Nanobody substitutions against D-aminoacyl-tRNA deacylase

The target, D-aminoacyl-tRNA deacylase from Percomorphaceae: MYDFRSTSHVCTTLCWSLTWNSNKTDSCLLQARTVIQQCSHAKIKLKPAVDGADAQWAEVGQGLVVYVCFFHGATEDVTNEMANTLMTTRLFRKHSGHCVSLLDLPGSILFVPQDSLLGKPAPNRRMQYKGGCELWWGAQLFSSLVSACRELMTGSAKCTNAGVKVEHGLYGRKQEIALNSVEPQSVLLEF

The starting nanobody binder, numbered sequentially along its chain: QVQLVESGGGSVQAGGSLRLSCAASGQISSIDYMGWFRQAPGKEREGVAALDLNNGKTYYADSVKGRFTVSLDNAKNTVYLQMNSLKPEDTALYYCAALDLDAPSPDGLPNQFYWGQGTQVTVSA

Backbone model:
């Protein structure tokens, strides 16, 4: 999918998407699906409030929210590819008109496990949710993805100096999320 | 605090069998899954087999289905991996793992995994 703003300001995302799509001629190898949104602030509830204790939230400022699911057959290699793509693609337009990556913004990122991304409409007008990996394996892939992103941030002095971070929900659980965005620019990325 | 101790690794010729054991101790009542991962030199770690401790269902990687069997001895809190019809491609460091889906990681990793030290399996042609 193209993310058009203007031809003079189109980041390298178009070239990457075309290269990626040409490599997907083996259609049985879809490993992961993400929807990404730009945000000014986002948080996900990790634990509800209980008697005498406040709810626990993971929270990020400016950056990305990434909804993610993994398909049966996904390997740990895909999480490194996902991390590199999410962190280094020039998604953010500066006032100067130049596009920068999350690492160069710099920005934070919130990962949200989202099994509903497996969904497709069926002929009987019901949703089908098929092809997902087992919870055991999906939890490991999700953990590997978060770790890979943290490694990339740790390698960036700009990110470290700004105090940006990788936050995430709990894999396998439905969780409350709040997102604030002026222009989310929702993008589907498949791996 | 869960501790996992693997044993049973070794060298075997192709077509042979090995049985790996993983003894669990500590606060094991909250563990949802136990199972096995492996990592060959220069390759990524991959899931091999798992057992859902709540309902007894088992899961296998396609590459080992029909050859490997995971099982549990409840009395000893020990998970086994019976590996039959071994191939050179099965050569790897095998890790026992336990997963608690409800425990957030202390340092922001999702879901608490506990890992054993690993036991080497080598299958010669």
């Amino acid at each position: 999918m193209y993310d058009f703003r203007s031809t003079s300001h189109v980041c390298t995302t178009l070239c990457w998407s075309l290269t990626w799509n040409s490599n997907k001629t083996d259609s049985c190898l879809l490993q992961a699906r993400t929807v990404i949104q730009q945000c000014s602030h986002a948080k996900i509830k990790l634990k509800p409030a209980v008697d005498g204790a406040d709810a626990q939230w993971a929270e990020v400022g400016q950056g990305l929210v990434v909804y993610v699911c993994f398909f049966h057959g996904a390997t740990e290699d895909v999480t490194n590819e996902m991390a590199n793509t999410l962190m280094t693609t020039r998604l953010f337009r500066k006032h100067s008109g130049h596009c920068v990556s999350l690492l160069d913004l710099p920005g934070s990122i919130l990962f949200v496990p989202q099994d509903s991304l497996l969904g497709k409409p069926a002929p009987n007008r019901r949703m089908q949710y098929k092809g997902g990996c087992e919870l055991w394996w999906g939890a490991q892939l999700f953990s590997s993805l978060v770790s890979a992103c943290r490694e990339l941030m740790t390698g960036s002095a700009k990110c470290t100096n700004a105090g940006v971070k990788v936050e995430h929900g709990l894999y396998g659980r439905k969780q409350e999320i709040a997102l604030n965005s002026v222009e989310p620019q929702s993008v589907l990325l498949e791996f | 605090q869960v501790q996992l101790v693997e044993s049973g690794g070794g060298s075997v010729q192709a077509g042979g069998s090995l049985r790996l054991s993983c003894a669990a101790s500590g606060q094991i009542s909250s563990i949802d899954y136990m199972g096995w991962f492996r990592q060959a030199p220069g390759k990524e770690r991959e899931g091999v087999a798992a057992l859902d401790l709540n309902n007894g269902k088992t899961y296998y990687a396609d590459s080992v289905k029909g050859r490997f069997t995971v099982s549990l001895d409840n009395a000893k809190n020990t998970v086994y991996l019976q590996m039959n019809s071994l191939k050179p491609e099965d050569t790897a460091l095998y890790y026992c793992a336990a997963l608690d889906l409800d425990a957030p990681s202390p340092d922001g990793l999702p879901n608490q995994f506990y890992w054993g030290q690993g036991t080497q399996v080598t299958v010669s042609a």

All structures and outcomes here come from computer prediction, and none is measured.

Step 1. Binder residue L99, in CDR3, rests against target W136 and A139. Can the L99W variant out-bind the starting design, our first template, in the prediction? Result: No, it falls far short, and the template stays. The variant has no reliable docked position. Tryptophan is probably too bulky for the space leucine fills beside this target helix.

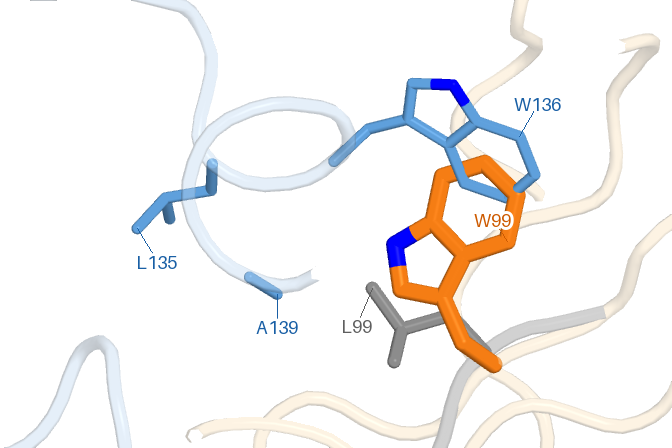
L99W laid onto the template's pose near target L135, W136 and A139, with the old side chain gray, the new one orange and target residues blue. In every panel, a dashed line is a polar contact in that particular model; the discussion ignores those that don't recur across predictions.

Step 2. The binder's Y59, in CDR2, lies against target E134. Is my colleague right that Y59F should bind more poorly than the template? Result: No, predicted binding is far stronger, and Y59F becomes the template. F59 still meets E134. Elsewhere, binder Q112 reaches target L170 and hydrogen-bonds to the Y171 backbone, while binder P110 leaves target F142. The gain may reflect this CDR3 rearrangement, since losing the hydroxyl changes little locally.

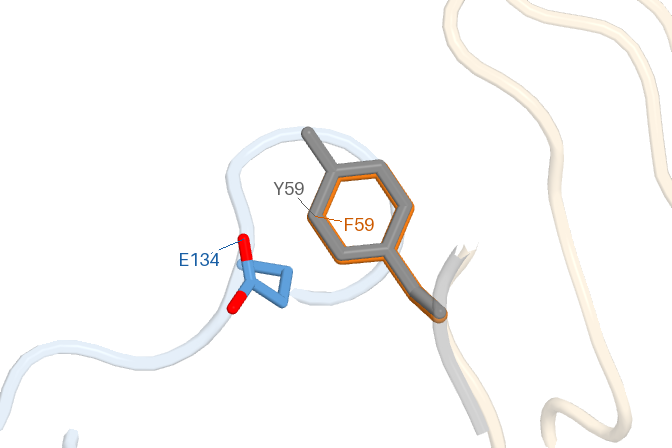
Y59F beside target E134.

Step 3. In the template, CDR3 residue L101 only grazes target L135, L170, Y171 and R173. What consequence does L101Q have for predicted binding? Result: It becomes much weaker, so leucine stays. Q101 does settle against L135 and R173, but closer contact brings no benefit. A polar amide may be a poor partner for leucine and the nonpolar stem of arginine.

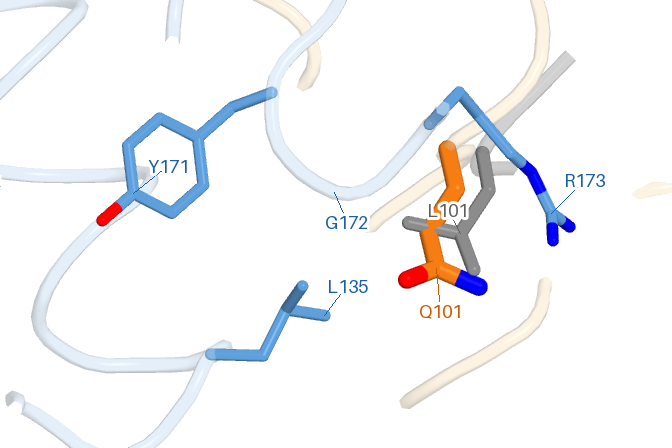
L101Q with target L135, Y171, G172 and R173.

Step 4. Binder P104, in CDR3, touches target K47. Does P104T raise predicted binding? Result: It does, and it joins Y59F in the template. T104 only brushes target H168 and L170, but its neighbors adjust: binder L109 gains target V146, P110 regains F142, and N111 hydrogen-bonds to the Y171 backbone. Binder Q112 gives up its new contacts, and F113 leaves target W136. Removing proline's backbone constraint may let the loop seat better.

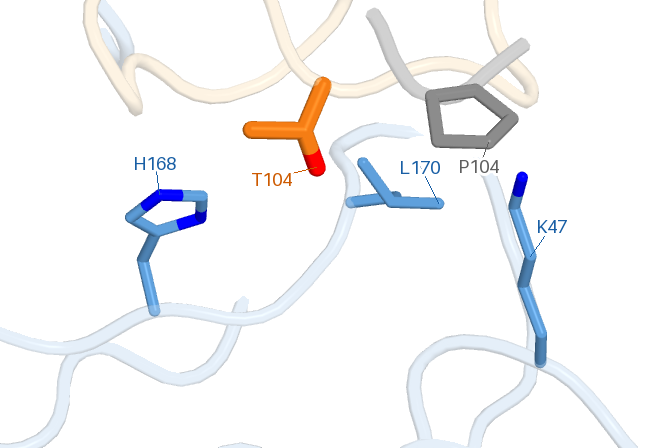
P104T with target K47, H168 and L170.

Step 5. Binder L101 now leans on target L135 and R173. How would predicted binding shift with L101D? Result: It would weaken sharply, and the template is kept. No dependable complex emerges. Although aspartate could in principle pair with R173, the cost of placing a charge beside L135 and losing nonpolar contact probably dominates.

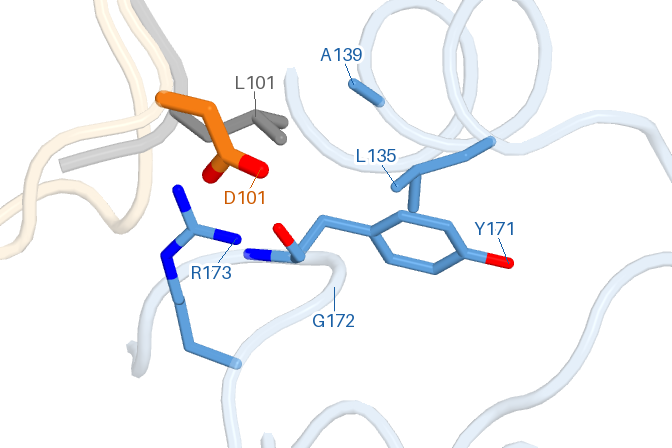
L101D laid onto the template's pose near target L135, A139, Y171, G172 and R173.

Step 6. The binder's Y33, in CDR1, sits against target L135 and W136. If we make Y33I, do we lose predicted affinity? Result: No, it holds about level, and without a gain the template keeps tyrosine. I33 touches the same residues, suggesting that a hydrophobic side chain can serve here without a ring or hydroxyl.

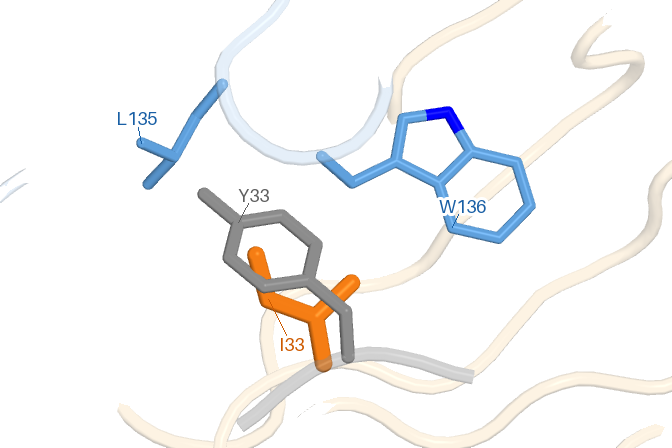
Y33I beside target L135 and W136.

Step 7. Binder N111, in CDR3, contacts target L170 and Y171 and hydrogen-bonds to the Y171 backbone. Can N111R out-bind the template in the model? Result: No, it falls well short and is dropped. R111 finds no lasting partner. Binder Q112 takes over the backbone bond and F113 reaches target W136, but L109 loses target S147, and P110 loses F142 and S143. The long, charged arginine probably cannot sit where asparagine does, unsettling the loop.

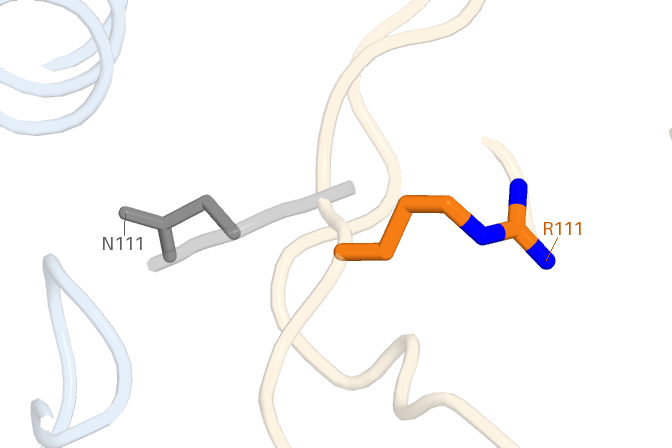
N111R, with the old binder laid onto the new pose and no target residue close enough to draw.

Step 8. Binder L101 adjoins target L135 and R173. Is it true, as my colleague thinks, that L101F should bind more poorly than the template? Result: Yes, predicted binding is far weaker, and leucine remains. F101 keeps both partners, so the contacts do not explain the loss. Taken with glutamine and aspartate, it suggests that this site needs leucine's shape as well as its hydrophobicity.

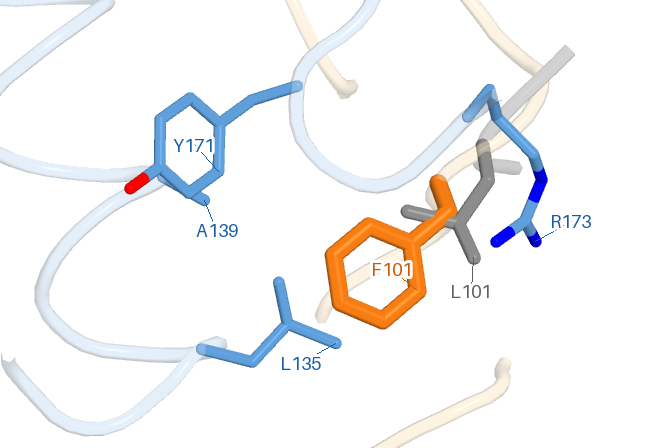
L101F with target L135, A139, Y171 and R173.

Step 9. CDR3 residue L109 lies along target V146 and S147. What does L109S do to predicted binding? Result: Little changes, and the template stands. S109 makes no persistent contact. Binder G108 loses its backbone hydrogen bonds to target R150 and H168, and P110 loses F142. Meanwhile, binder Q112 engages target L170 and Y171, including a bond to the Y171 backbone, which may offset those losses.

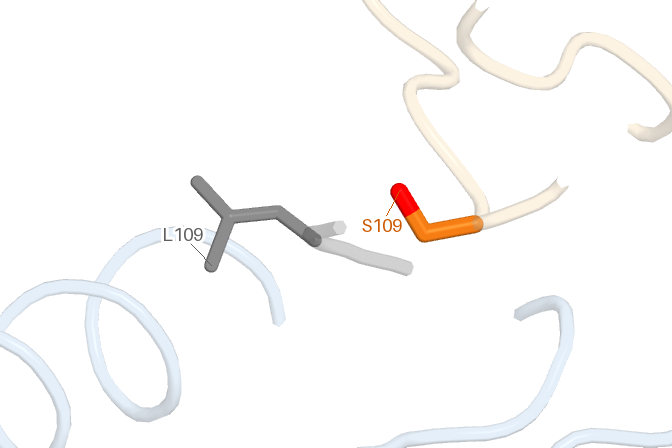
L109S, with the old binder laid onto the new pose and no target residue near enough to show.

Step 10. The binder's F113, in CDR3, covers target A139 and Q140. Say whether F113V raises predicted binding. Result: It doesn't; it lowers it greatly and is set aside. The model cannot place this variant with confidence. Valine is probably too short to replace the ring's broad contact with the helix.

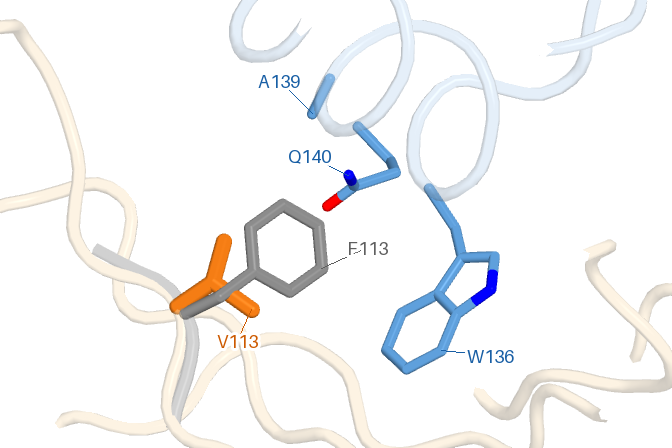
F113V laid onto the template's pose near target W136, A139 and Q140.

Step 11. Binder Y33 meets target L135 and W136, while A103, in CDR3, skims target L170. How would predicted binding shift with Y33I+A103G? Result: It would weaken, so neither substitution is kept. Both positions retain their contacts, and binder F113 gains target W136. Because Y33I alone ties on this template, A103G is the likely cause, alone or through the pairing. Glycine may make the loop too flexible.

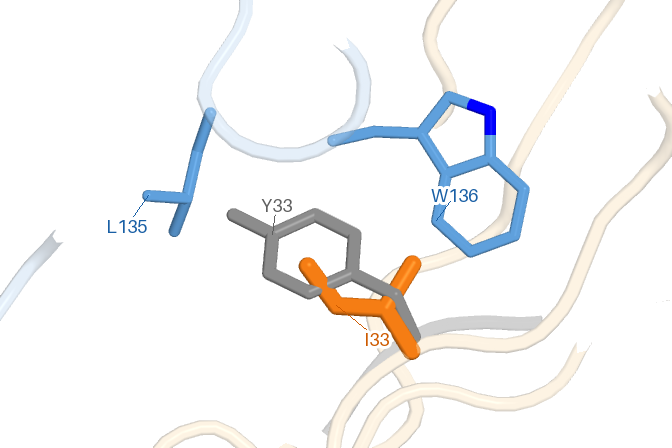
Y33I, from Y33I+A103G, beside target L135 and W136.

Step 12. Binder Y33 borders the nonpolar side chains of target L135 and W136. If we make Y33D, do we lose predicted affinity? Result: Yes, it falls steeply, and tyrosine stays. No trustworthy binding arrangement is found. Since isoleucine is tolerated, the likely problem is a small, charged group against a hydrophobic patch.

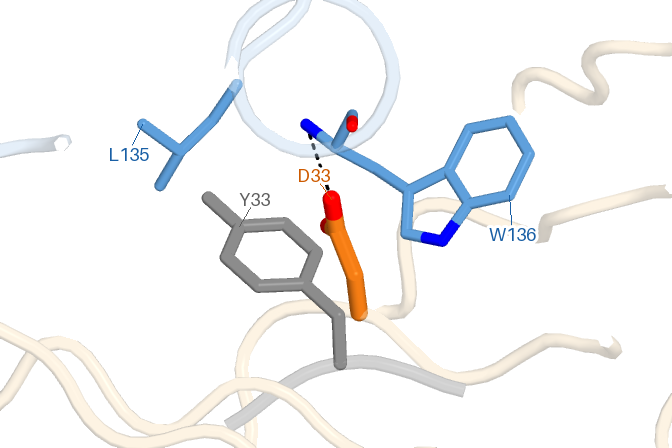
Y33D beside target L135 and W136.

Step 13. Binder G35, in CDR1, scarcely reaches target W136, and T104 lightly touches target H168 and L170. Is G35I+T104V predicted to out-bind the template? Result: Yes, and both substitutions carry forward. I35 presses against W136, and V104 against H168. Binder F59 also gains W136, while binder A97 loses it, F37 loses target Q140, and D62 loses a hydrogen bond to target H72. Added nonpolar contact plausibly helps, but neither substitution is tested alone, so the credit cannot be divided.

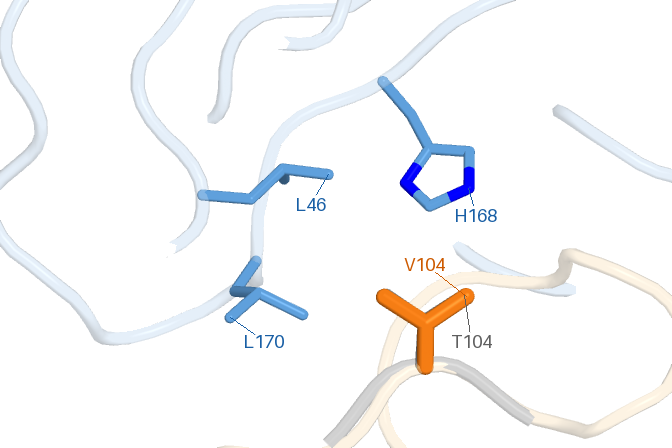
T104V, from G35I+T104V, with target L46, H168 and L170.

Step 14. In CDR3, P110 nestles among target F142, S143, V146 and H168, while N111 touches target A139, L170 and Y171 and bonds to the Y171 backbone. Does P110T+N111L bind more poorly in the model, as my colleague expects? Result: Yes, far more poorly, and the template is unchanged. The variant has no convincing placement. Losing proline's compact ring, asparagine's hydrogen-bonding amide, or both could be responsible.

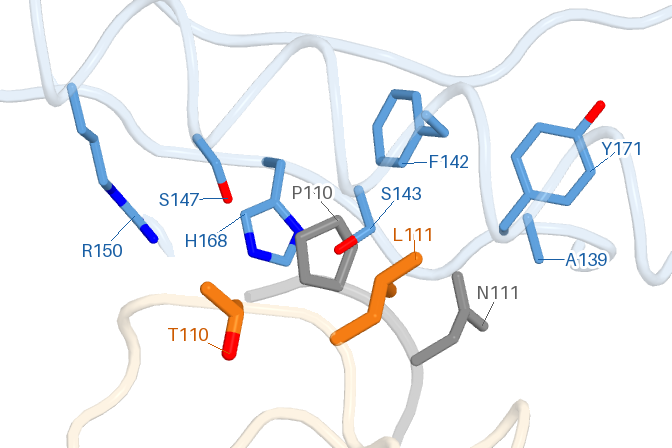
P110T+N111L with target A139, F142, S143, S147, R150, H168 and Y171.

Step 15. Binder F59 now contacts target E134 and W136. What consequence does the reversal F59Y have for predicted binding? Result: Essentially none, and phenylalanine is retained. Y59 keeps both contacts, though binder L101 loses target L135. The large advantage in step 2 therefore seems to depend on the surrounding sequence, and either ring suits this template.

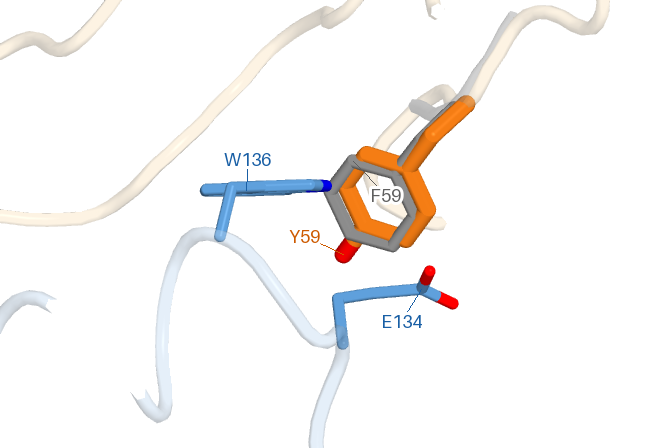
F59Y beside target E134 and W136.

Step 16. Binder D102, in CDR3, forms a salt bridge with target R173. Does D102W raise predicted binding? Result: It doesn't; it lowers it, so aspartate stays. W102 lies against R173, but that contact apparently fails to make up for the lost charge pairing.

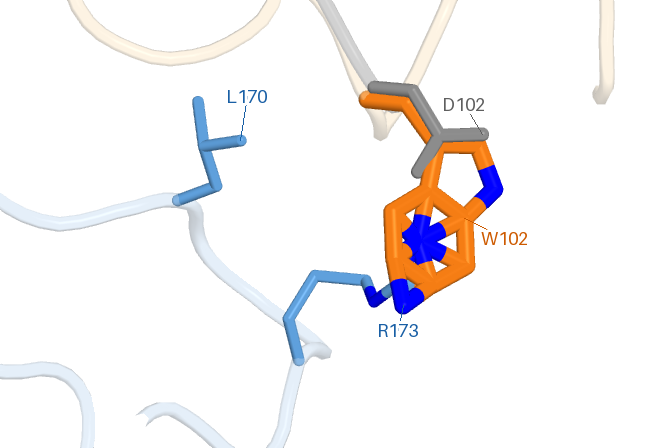
D102W with target L170 and R173.

Step 17. In the current template, binder Y33 rests on target W136. How would predicted binding shift with Y33W? Result: It would hardly move, and the template is kept. W33 still meets W136. Binder D32 gains a salt bridge to target R173, while framework residue E44 loses its contact and backbone hydrogen bond with target D77. These changes may cancel, and the position again accepts a different hydrophobic side chain.

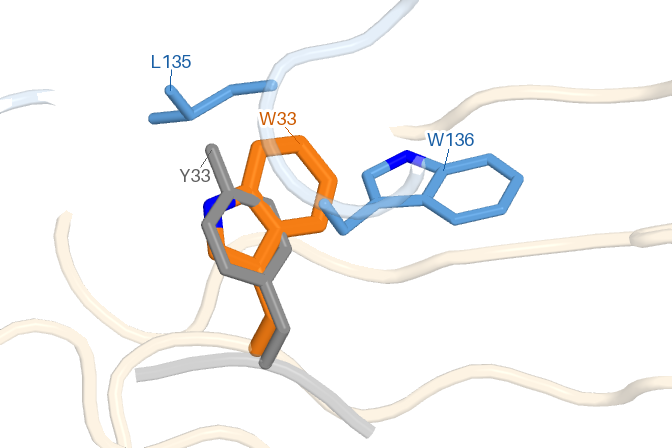
Y33W beside target L135 and W136.

The best design is the template from step 13, carrying G35I+Y59F+P104V relative to the start. It has a confidently modelled interface and is predicted to bind far better than the starting nanobody.

Its sequence: QVQLVESGGGSVQAGGSLRLSCAASGQISSIDYMIWFRQAPGKEREGVAALDLNNGKTFYADSVKGRFTVSLDNAKNTVYLQMNSLKPEDTALYYCAALDLDAVSPDGLPNQFYWGQGTQVTVSA

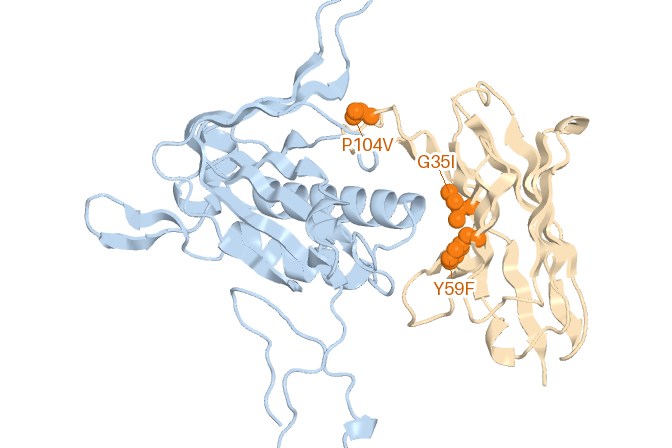
The whole final complex, with the target pale blue, the binder pale orange and side chains that differ from the start as orange spheres.

What does this target want from a binder? The predictions favor a hydrophobic cradle for target W136, formed by binder Y33, I35, F37, A50, F59 and L99. Position 33 accepts tyrosine, isoleucine or tryptophan, and position 59 takes phenylalanine or tyrosine in the final design. CDR3 is more exacting. The predictions favor leucine at 99 and 101, aspartate at 102 facing target R173, and phenylalanine at 113 over target A139 and Q140. They also favor keeping P110 and N111 together, with proline against the helix around target F142 and asparagine bonded to the target's Y171 backbone. Threonine improves on proline at 104, and valine works there in company with I35, while 109 tolerates serine.

The predictions argue against aspartate at binder position 33, tryptophan at 99 or 102, polar or aromatic replacements at 101, arginine at 111, a small side chain at 113 and probably glycine at 103.